# Nanobody design review: spore coat protein Z

The target was spore coat protein Z from Bacillales.

Target sequence: MLGSRRHDCNDVRPDREGNCEGCACSILRNAERGDMFLLLLKGTAEFLALGPGASPQPTEFKFVRFNRETCCATFTFTEQGPPRTLDFIVDCRCICALSPVSD

Starting nanobody, numbered sequentially: EVQLLESGGGEVQPGGSLRLSCAASGFTFRKYFMSWYRQAPGKQREWVSVINVSGVSFYAESVKGRFTISRDNAKNTLYLQMSSLRAEDTAVYYCVRVSDPLLEPFETGFLYWGQGTLVTVKP

Computed backbone of the complex, before any changes:
Amino acid sequence: MLGSRRHDCNDVRPDREGNCEGCACSILRNAERGDMFLLLLKGTAEFLALGPGASPQPTEFKFVRFNRETCCATFTFTEQGPPRTLDFIVDCRCICALSPVSD
Amino acid sequence: EVQLLESGGGEVQPGGSLRLSCAASGFTFRKYFMSWYRQAPGKQREWVSVINVSGVSFYAESVKGRFTISRDNAKNTLYLQMSSLRAEDTAVYYCVRVSDPLLEPFETGFLYWGQGTLVTVKP
């Protein structure tokens, strides 16, 4: 479990206003509550999967809100069974790709 | 008003099959994880299965290989196909919507329950 790569996802240039740049940030700025996504984080090769096993299914994230000041996007997700709904907060600049799950 | 109406319960012989249905209304069905729980006489409610928005399903160990959860988003209906039924499967089966407290501010829990349908597997 290595936390040394977090700096890449949180690199904020000191002289930039509206520093939530990038495709994911633009999409989430306009997303509606409850929109579902798979998330590919920077530095990873597969959609994020918060489940057990060698090849867990990608996690389906429900969008809740986006904070334009911090670039933090709040999602919820449901653990595979028994189901339990949990929060997931991520800097939108750390998201490399979003894949809509429905619609 | 959210409604979950289960049907298809009844009596069945050991080794038999039964299909439960749950008609859902009052919410955007396709956007929610849906689940089945059951409660045997004298026991606590027990999780059986869940299906996510993409249709991927997960099962309690006790029912793997015998039960199949599925959904029809066009009909707003959740299903549980039960086969190779055993006496220990006797229970009231509940259709459950997995709620999201951050998205559902007026709900007090993360599970919304139907009224249940009784399945009895004869000894």

Nothing was measured at the bench; all structures and effects on binding were computed predictions.

## CDR2 beside target E60

The first mutant combined S35→F, N52→H, S54→H and L103→Q. In the starting binder, S35 grazed target P83, N52 rested against target E60, S54 hydrogen-bonded to that glutamate, and L103 lay against target R33, K62 and V64. Relative to the start, these replacements made a far poorer predicted binder. It could not be placed reliably on the target. Three larger side chains may have crowded the interface, but none could be blamed individually.

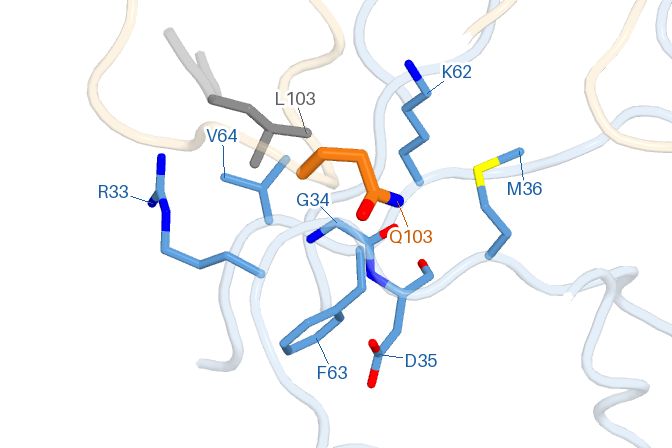
L103→Q, with the mutant laid onto the earlier pose, shows the old side chain in gray, the new in orange, and target residues including R33, K62 and V64 in blue. Only one of the repeated predictions is pictured each time, with dashes for its possible hydrogen bonds; the text follows the consensus of the predictions, so the two can differ.

N52→S was evaluated alone, shortening the side chain that rested against target E60. The result was predicted to bind far more tightly than the start and became the current lead. S52 formed a hydrogen bond to target E60, suggesting that its small hydroxyl could meet the carboxylate at a geometry the longer amide could not.

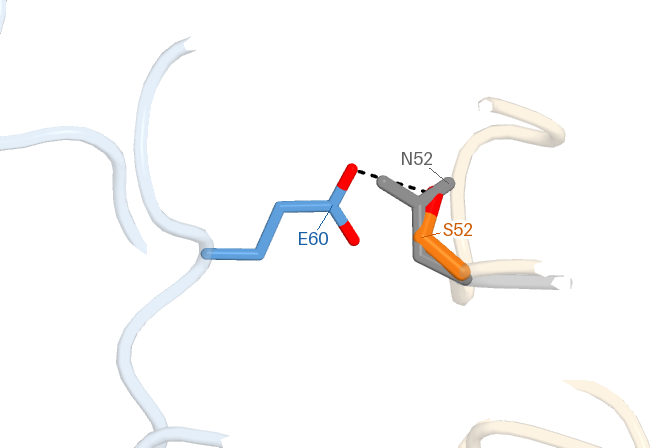
N52→S is shown beside target E60.

## CDR3 at target K62 and CDR2 at target Q57

The next mutant paired D100→M with P101→G. Binder D100 had a salt bridge to target K62 and a hydrogen bond to target T76, and both old residues touched target T85. With the pair introduced, the modelled complex was weaker. M100 lay against target M36 and K62 and made a backbone hydrogen bond to target T76, while G101 made little contact. Losing the charge pair, along with some packing by binder L102, L103 and F110, probably outweighed the gains.

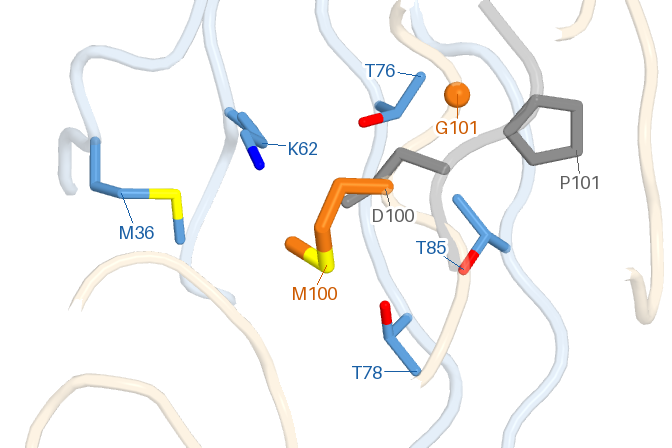
D100→M and P101→G are shown with target M36, K62, T76, T78 and T85.

V56→I enlarged a binder side chain that sat against target Q57. Predicted affinity fell sharply. I56 kept that contact, and binder L102 gained one with target K62, but F33 left target E60 and D100 lost its hold on target T76 and T85. The extra carbon may have shifted the whole binder, although the local contacts did not explain so large a drop.

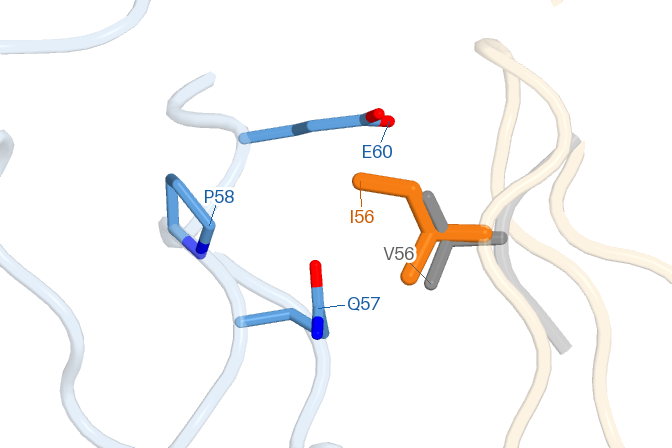
V56→I is shown with target Q57, P58 and E60.

S52→L, S57→T, F58→G and V98→I came together. Binder S52 had bonded to target E60, S57 had no stable partner, F58 leaned on target Q57 and Q80, and V98 touched target P83. Against the current lead, this was a much poorer predicted binder, with no dependable binding geometry. Removing both the serine hydroxyl and the aromatic ring was a plausible cause.

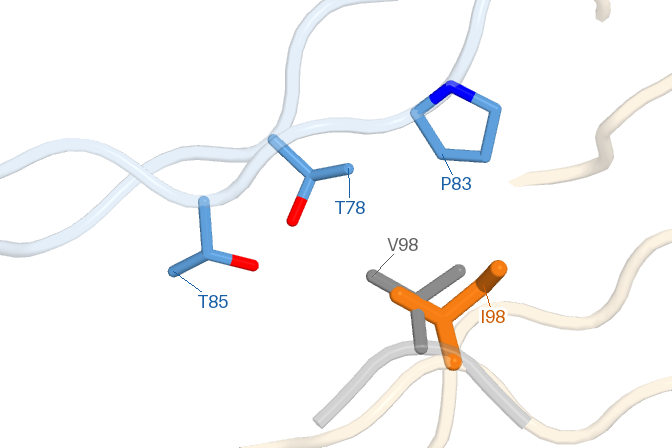
V98→I is shown with target T78, P83 and T85.

D100→M was then evaluated by itself, replacing the aspartate that engaged target K62, T76 and T85. The mutant was predicted to bind far more loosely than the current lead, and its placement was uncertain. In this version of the loop, the aspartate's polar contacts apparently mattered. The milder loss when P101→G accompanied it suggested that a flexible neighbour helped accommodate methionine.

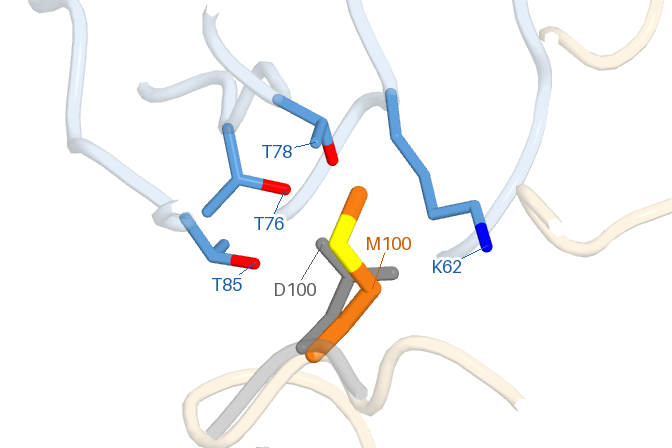
D100→M is shown with target K62, T76, T78 and T85.

Another mutant joined V56→I to D100→M, altering the contact with target Q57 and the salt-bridge partner of target K62. With both introduced, the computed complex was much weaker and had no well-defined arrangement. Each had been unfavourable alone, and neither appeared to compensate for the other.

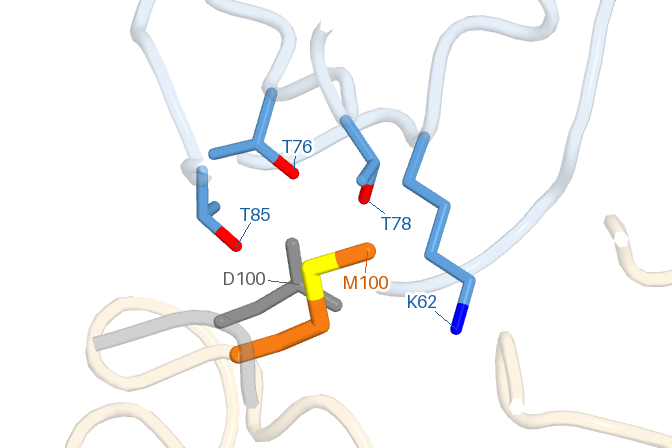
The D100→M replacement of this pair is shown among target K62, T76, T78 and T85.

## The CDR2 and CDR3 turns

The binder was next modified through S54→G and P101→G. S54 had bonded to target E60 through both backbone and side chain, and P101 had rested on target T85. Predicted affinity rose, and this mutant became the current lead, retaining S52. G54 kept the backbone bond, while G101 only brushed the target. Binder D100 now bonded to target T76 through the backbone, and L102 traded target T76 for R33 and K62. The glycines may have let the loops settle more comfortably, though their contributions were not separated.

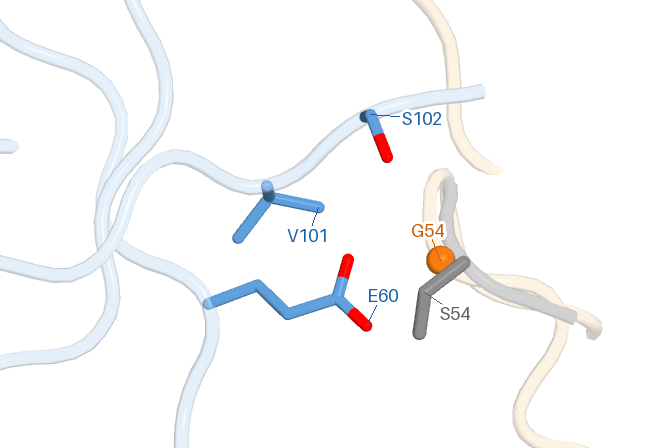
S54→G is shown with target E60, V101 and S102.

## Around target Q80 and V64

V50→I, F58→N, D100→M and L102→P were made together. Binder V50 had touched target P83, F58 lay on target Q57 and Q80, D100 paired with target K62, and L102 contacted target R33, K62 and V64. Relative to the current lead, the set made a better predicted binder, and all four were carried forward.

I50 now reached target Q80 as well as P83, and N58 hydrogen-bonded to the backbone of target Q80. Binder F33 and V56 also engaged that glutamine, while W47 bonded to the backbone of target G81. M100 lay against target M36 and K62, and P102 against target V64. Methionine's earlier cost may have been relieved by the reshaped CDR3, or simply outweighed by the network around target Q80.

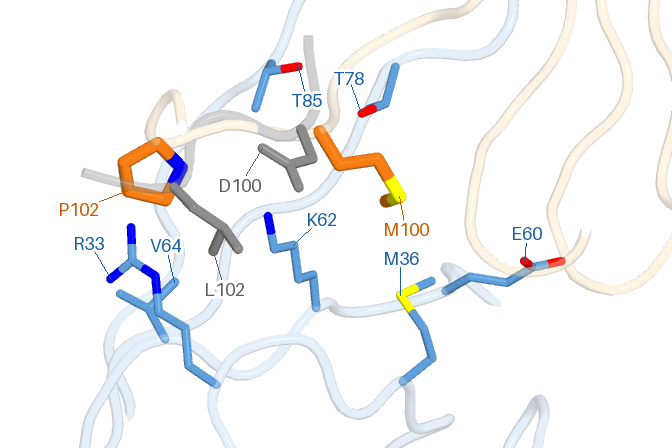
D100→M and L102→P are shown with target residues including R33, M36, K62 and V64.

N58→Y was evaluated next, exchanging the amide bonded to the backbone of target Q80 for an aromatic ring. The mutant was a looser predicted binder than the current lead. Y58 still touched target Q80, but the hydrogen bond disappeared, binder F33 and I50 lost that residue, and W47 lost its bond to target G81. A compact polar side chain seemed to hold this loop better than a ring.

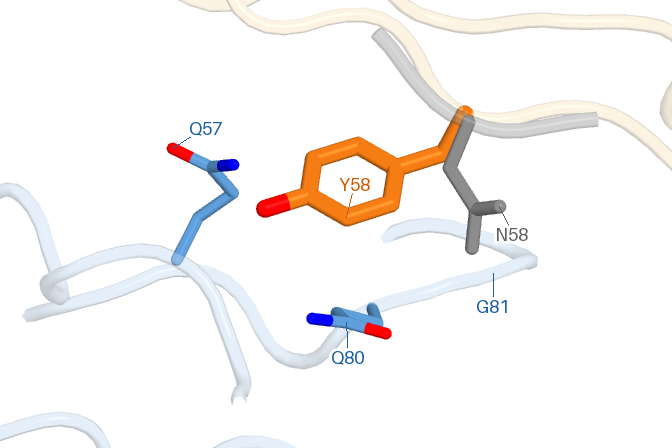
N58→Y is shown with target Q57, Q80 and G81.

The following mutant carried K31→E, I50→L, G101→N and P102→S. Binder K31 had no lasting contact, I50 touched target Q80 and P83, G101 made backbone bonds to target K62 and T76, and P102 sat on target V64. With these introduced, the predicted complex was weaker. E31 remained unengaged, L50 kept both partners, and S102 bonded to target D87 instead of packing. N101 lost the backbone bonds, a likely cost alongside binder F33 and W47 loosening their hold on target Q80 and G81.

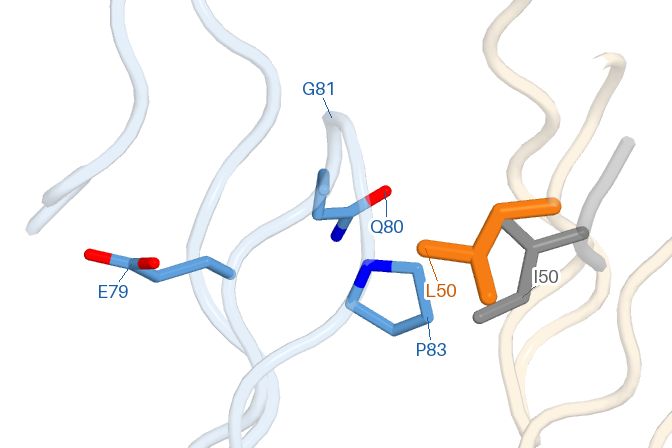
I50→L is shown with target E79, Q80, G81 and P83.

I50→V and G55→V trimmed the side chain against target Q80 and P83 and enlarged a residue that skimmed target E60. Computed affinity held about steady, and the current lead was kept. V50 retained target Q80, and V55 stayed peripheral. Binder W47 picked up target P83, perhaps making up for the shorter side chain.

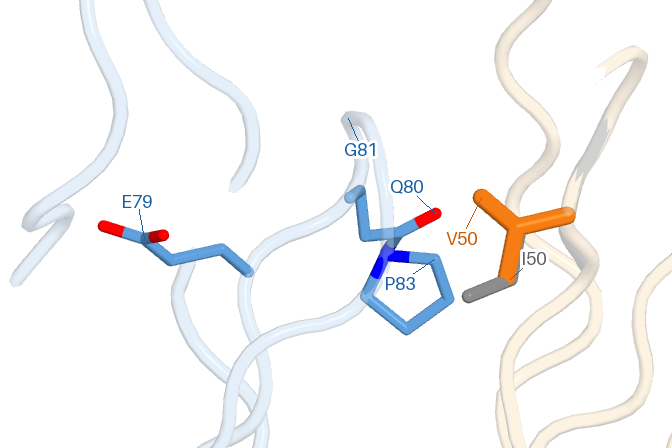
I50→V is shown with target E79, Q80, G81 and P83.

## CDR3 beside target R33

L103→I changed a binder residue that by then only grazed target R33. It made a roughly equivalent predicted binder and was not adopted. I103 had no persistent contact, so the branching of this side chain probably mattered little.

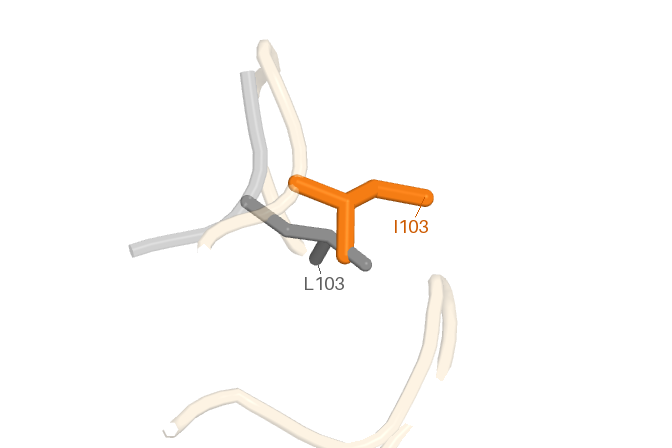
L103→I is shown with no target residue near enough to draw.

G54→V, G101→Q, P102→W and E104→Q were evaluated as a set. The glycines had supplied backbone bonds, G54 to target E60 and G101 to target K62 and T76. P102 touched target V64, and E104 formed a salt bridge with target R33. The mutant was predicted to bind far more loosely than the current lead. All those interactions were lost: V54 instead pressed against target E60 and V101, Q101 and W102 made only glancing contact, and Q104 disengaged. Added bulk apparently could not replace backbone bonds and a charge pair.

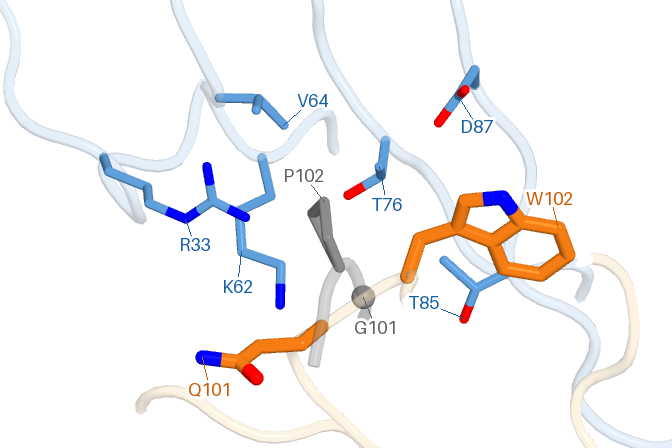
P102→W and G101→Q are shown with target R33, K62, V64, T76, T85 and D87.

## CDR1 and its neighbouring loops

R30→Y, F33→Q, G54→N and G101→T were combined. Binder R30 had scarcely reached target D103, F33 lay against target T78 and Q80, and the glycines bonded to target E60, K62 and T76. Once these were introduced, the modelled complex was far weaker, with no trustworthy placement. Losing the aromatic surface or restricting the glycine turns could each have contributed.

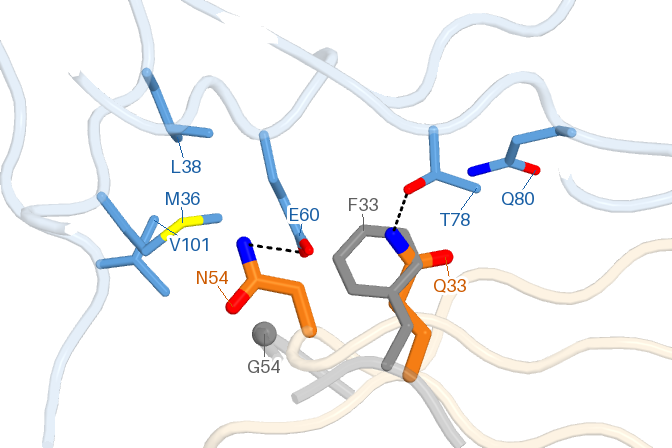
F33→Q and G54→N are shown with target residues including E60, T78 and Q80.

The binder was also modified through K31→V, V53→I, G101→A and F110→Y. K31 and F110 lacked stable contacts, V53 nestled against target M36 and V101, and G101 bonded to target K62 and T76. Predicted affinity fell steeply. I53 kept valine's contacts, while V31 and Y110 added little. A101 exchanged its backbone bond to target K62 for one to target T85, and binder W47 lost its bond to target G81. The added methyl may have redirected CDR3, but these modest changes did not fully explain the loss.

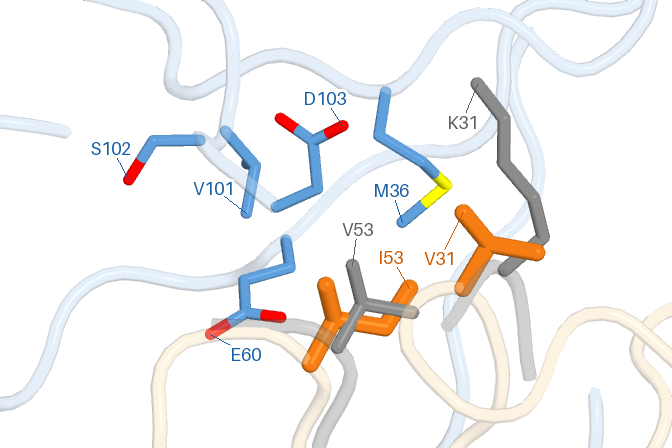
V53→I and K31→V are shown with target M36, E60, V101, S102 and D103.

## The whole interface

The best design carried V50→I, N52→S, S54→G, F58→N, D100→M, P101→G and L102→P. It had a confidently modelled interface and was predicted to bind far better than the start.

Final sequence: EVQLLESGGGEVQPGGSLRLSCAASGFTFRKYFMSWYRQAPGKQREWVSIISVGGVSNYAESVKGRFTISRDNAKNTLYLQMSSLRAEDTAVYYCVRVSMGPLEPFETGFLYWGQGTLVTVKP

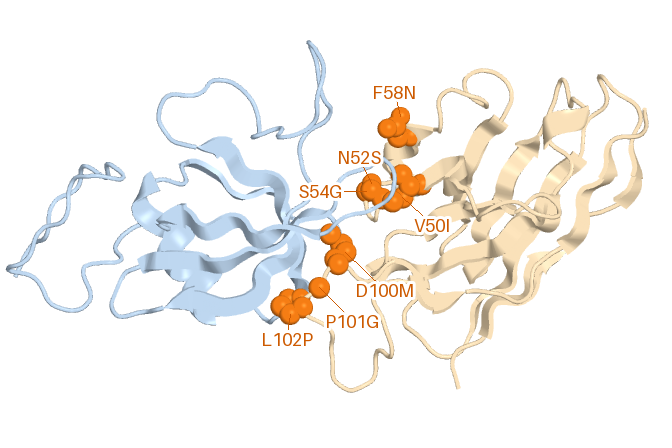
The final complex is shown with the target in pale blue, the binder in pale orange, and side chains differing from the start as orange spheres.

At target E60, the predictions favoured a compact CDR2: a small hydroxyl at binder position 52, the only improvement isolated to one replacement, beside backbone bonds from V53 and G54. Along target Q80 to P83, they favoured a short hydrogen-bonding amide at binder position 58, supported by aromatic F33, Y37 and W47 and aliphatic residues at 50 and 98. Binder position 56 preferred valine to isoleucine.

In CDR3, the favoured arrangement used G101 for backbone bonds to target K62 and T76, P102 against target V64, and acidic E104 opposite target R33. Methionine at binder position 100 succeeded only alongside other replacements, whereas position 103 tolerated a conservative swap. The predictions argued against removing the binder's D100 salt bridge in isolation, putting a ring back at 58, or adding bulk at 52, 54 and 101, although the evidence on bulk at those three positions came entirely from combined mutants.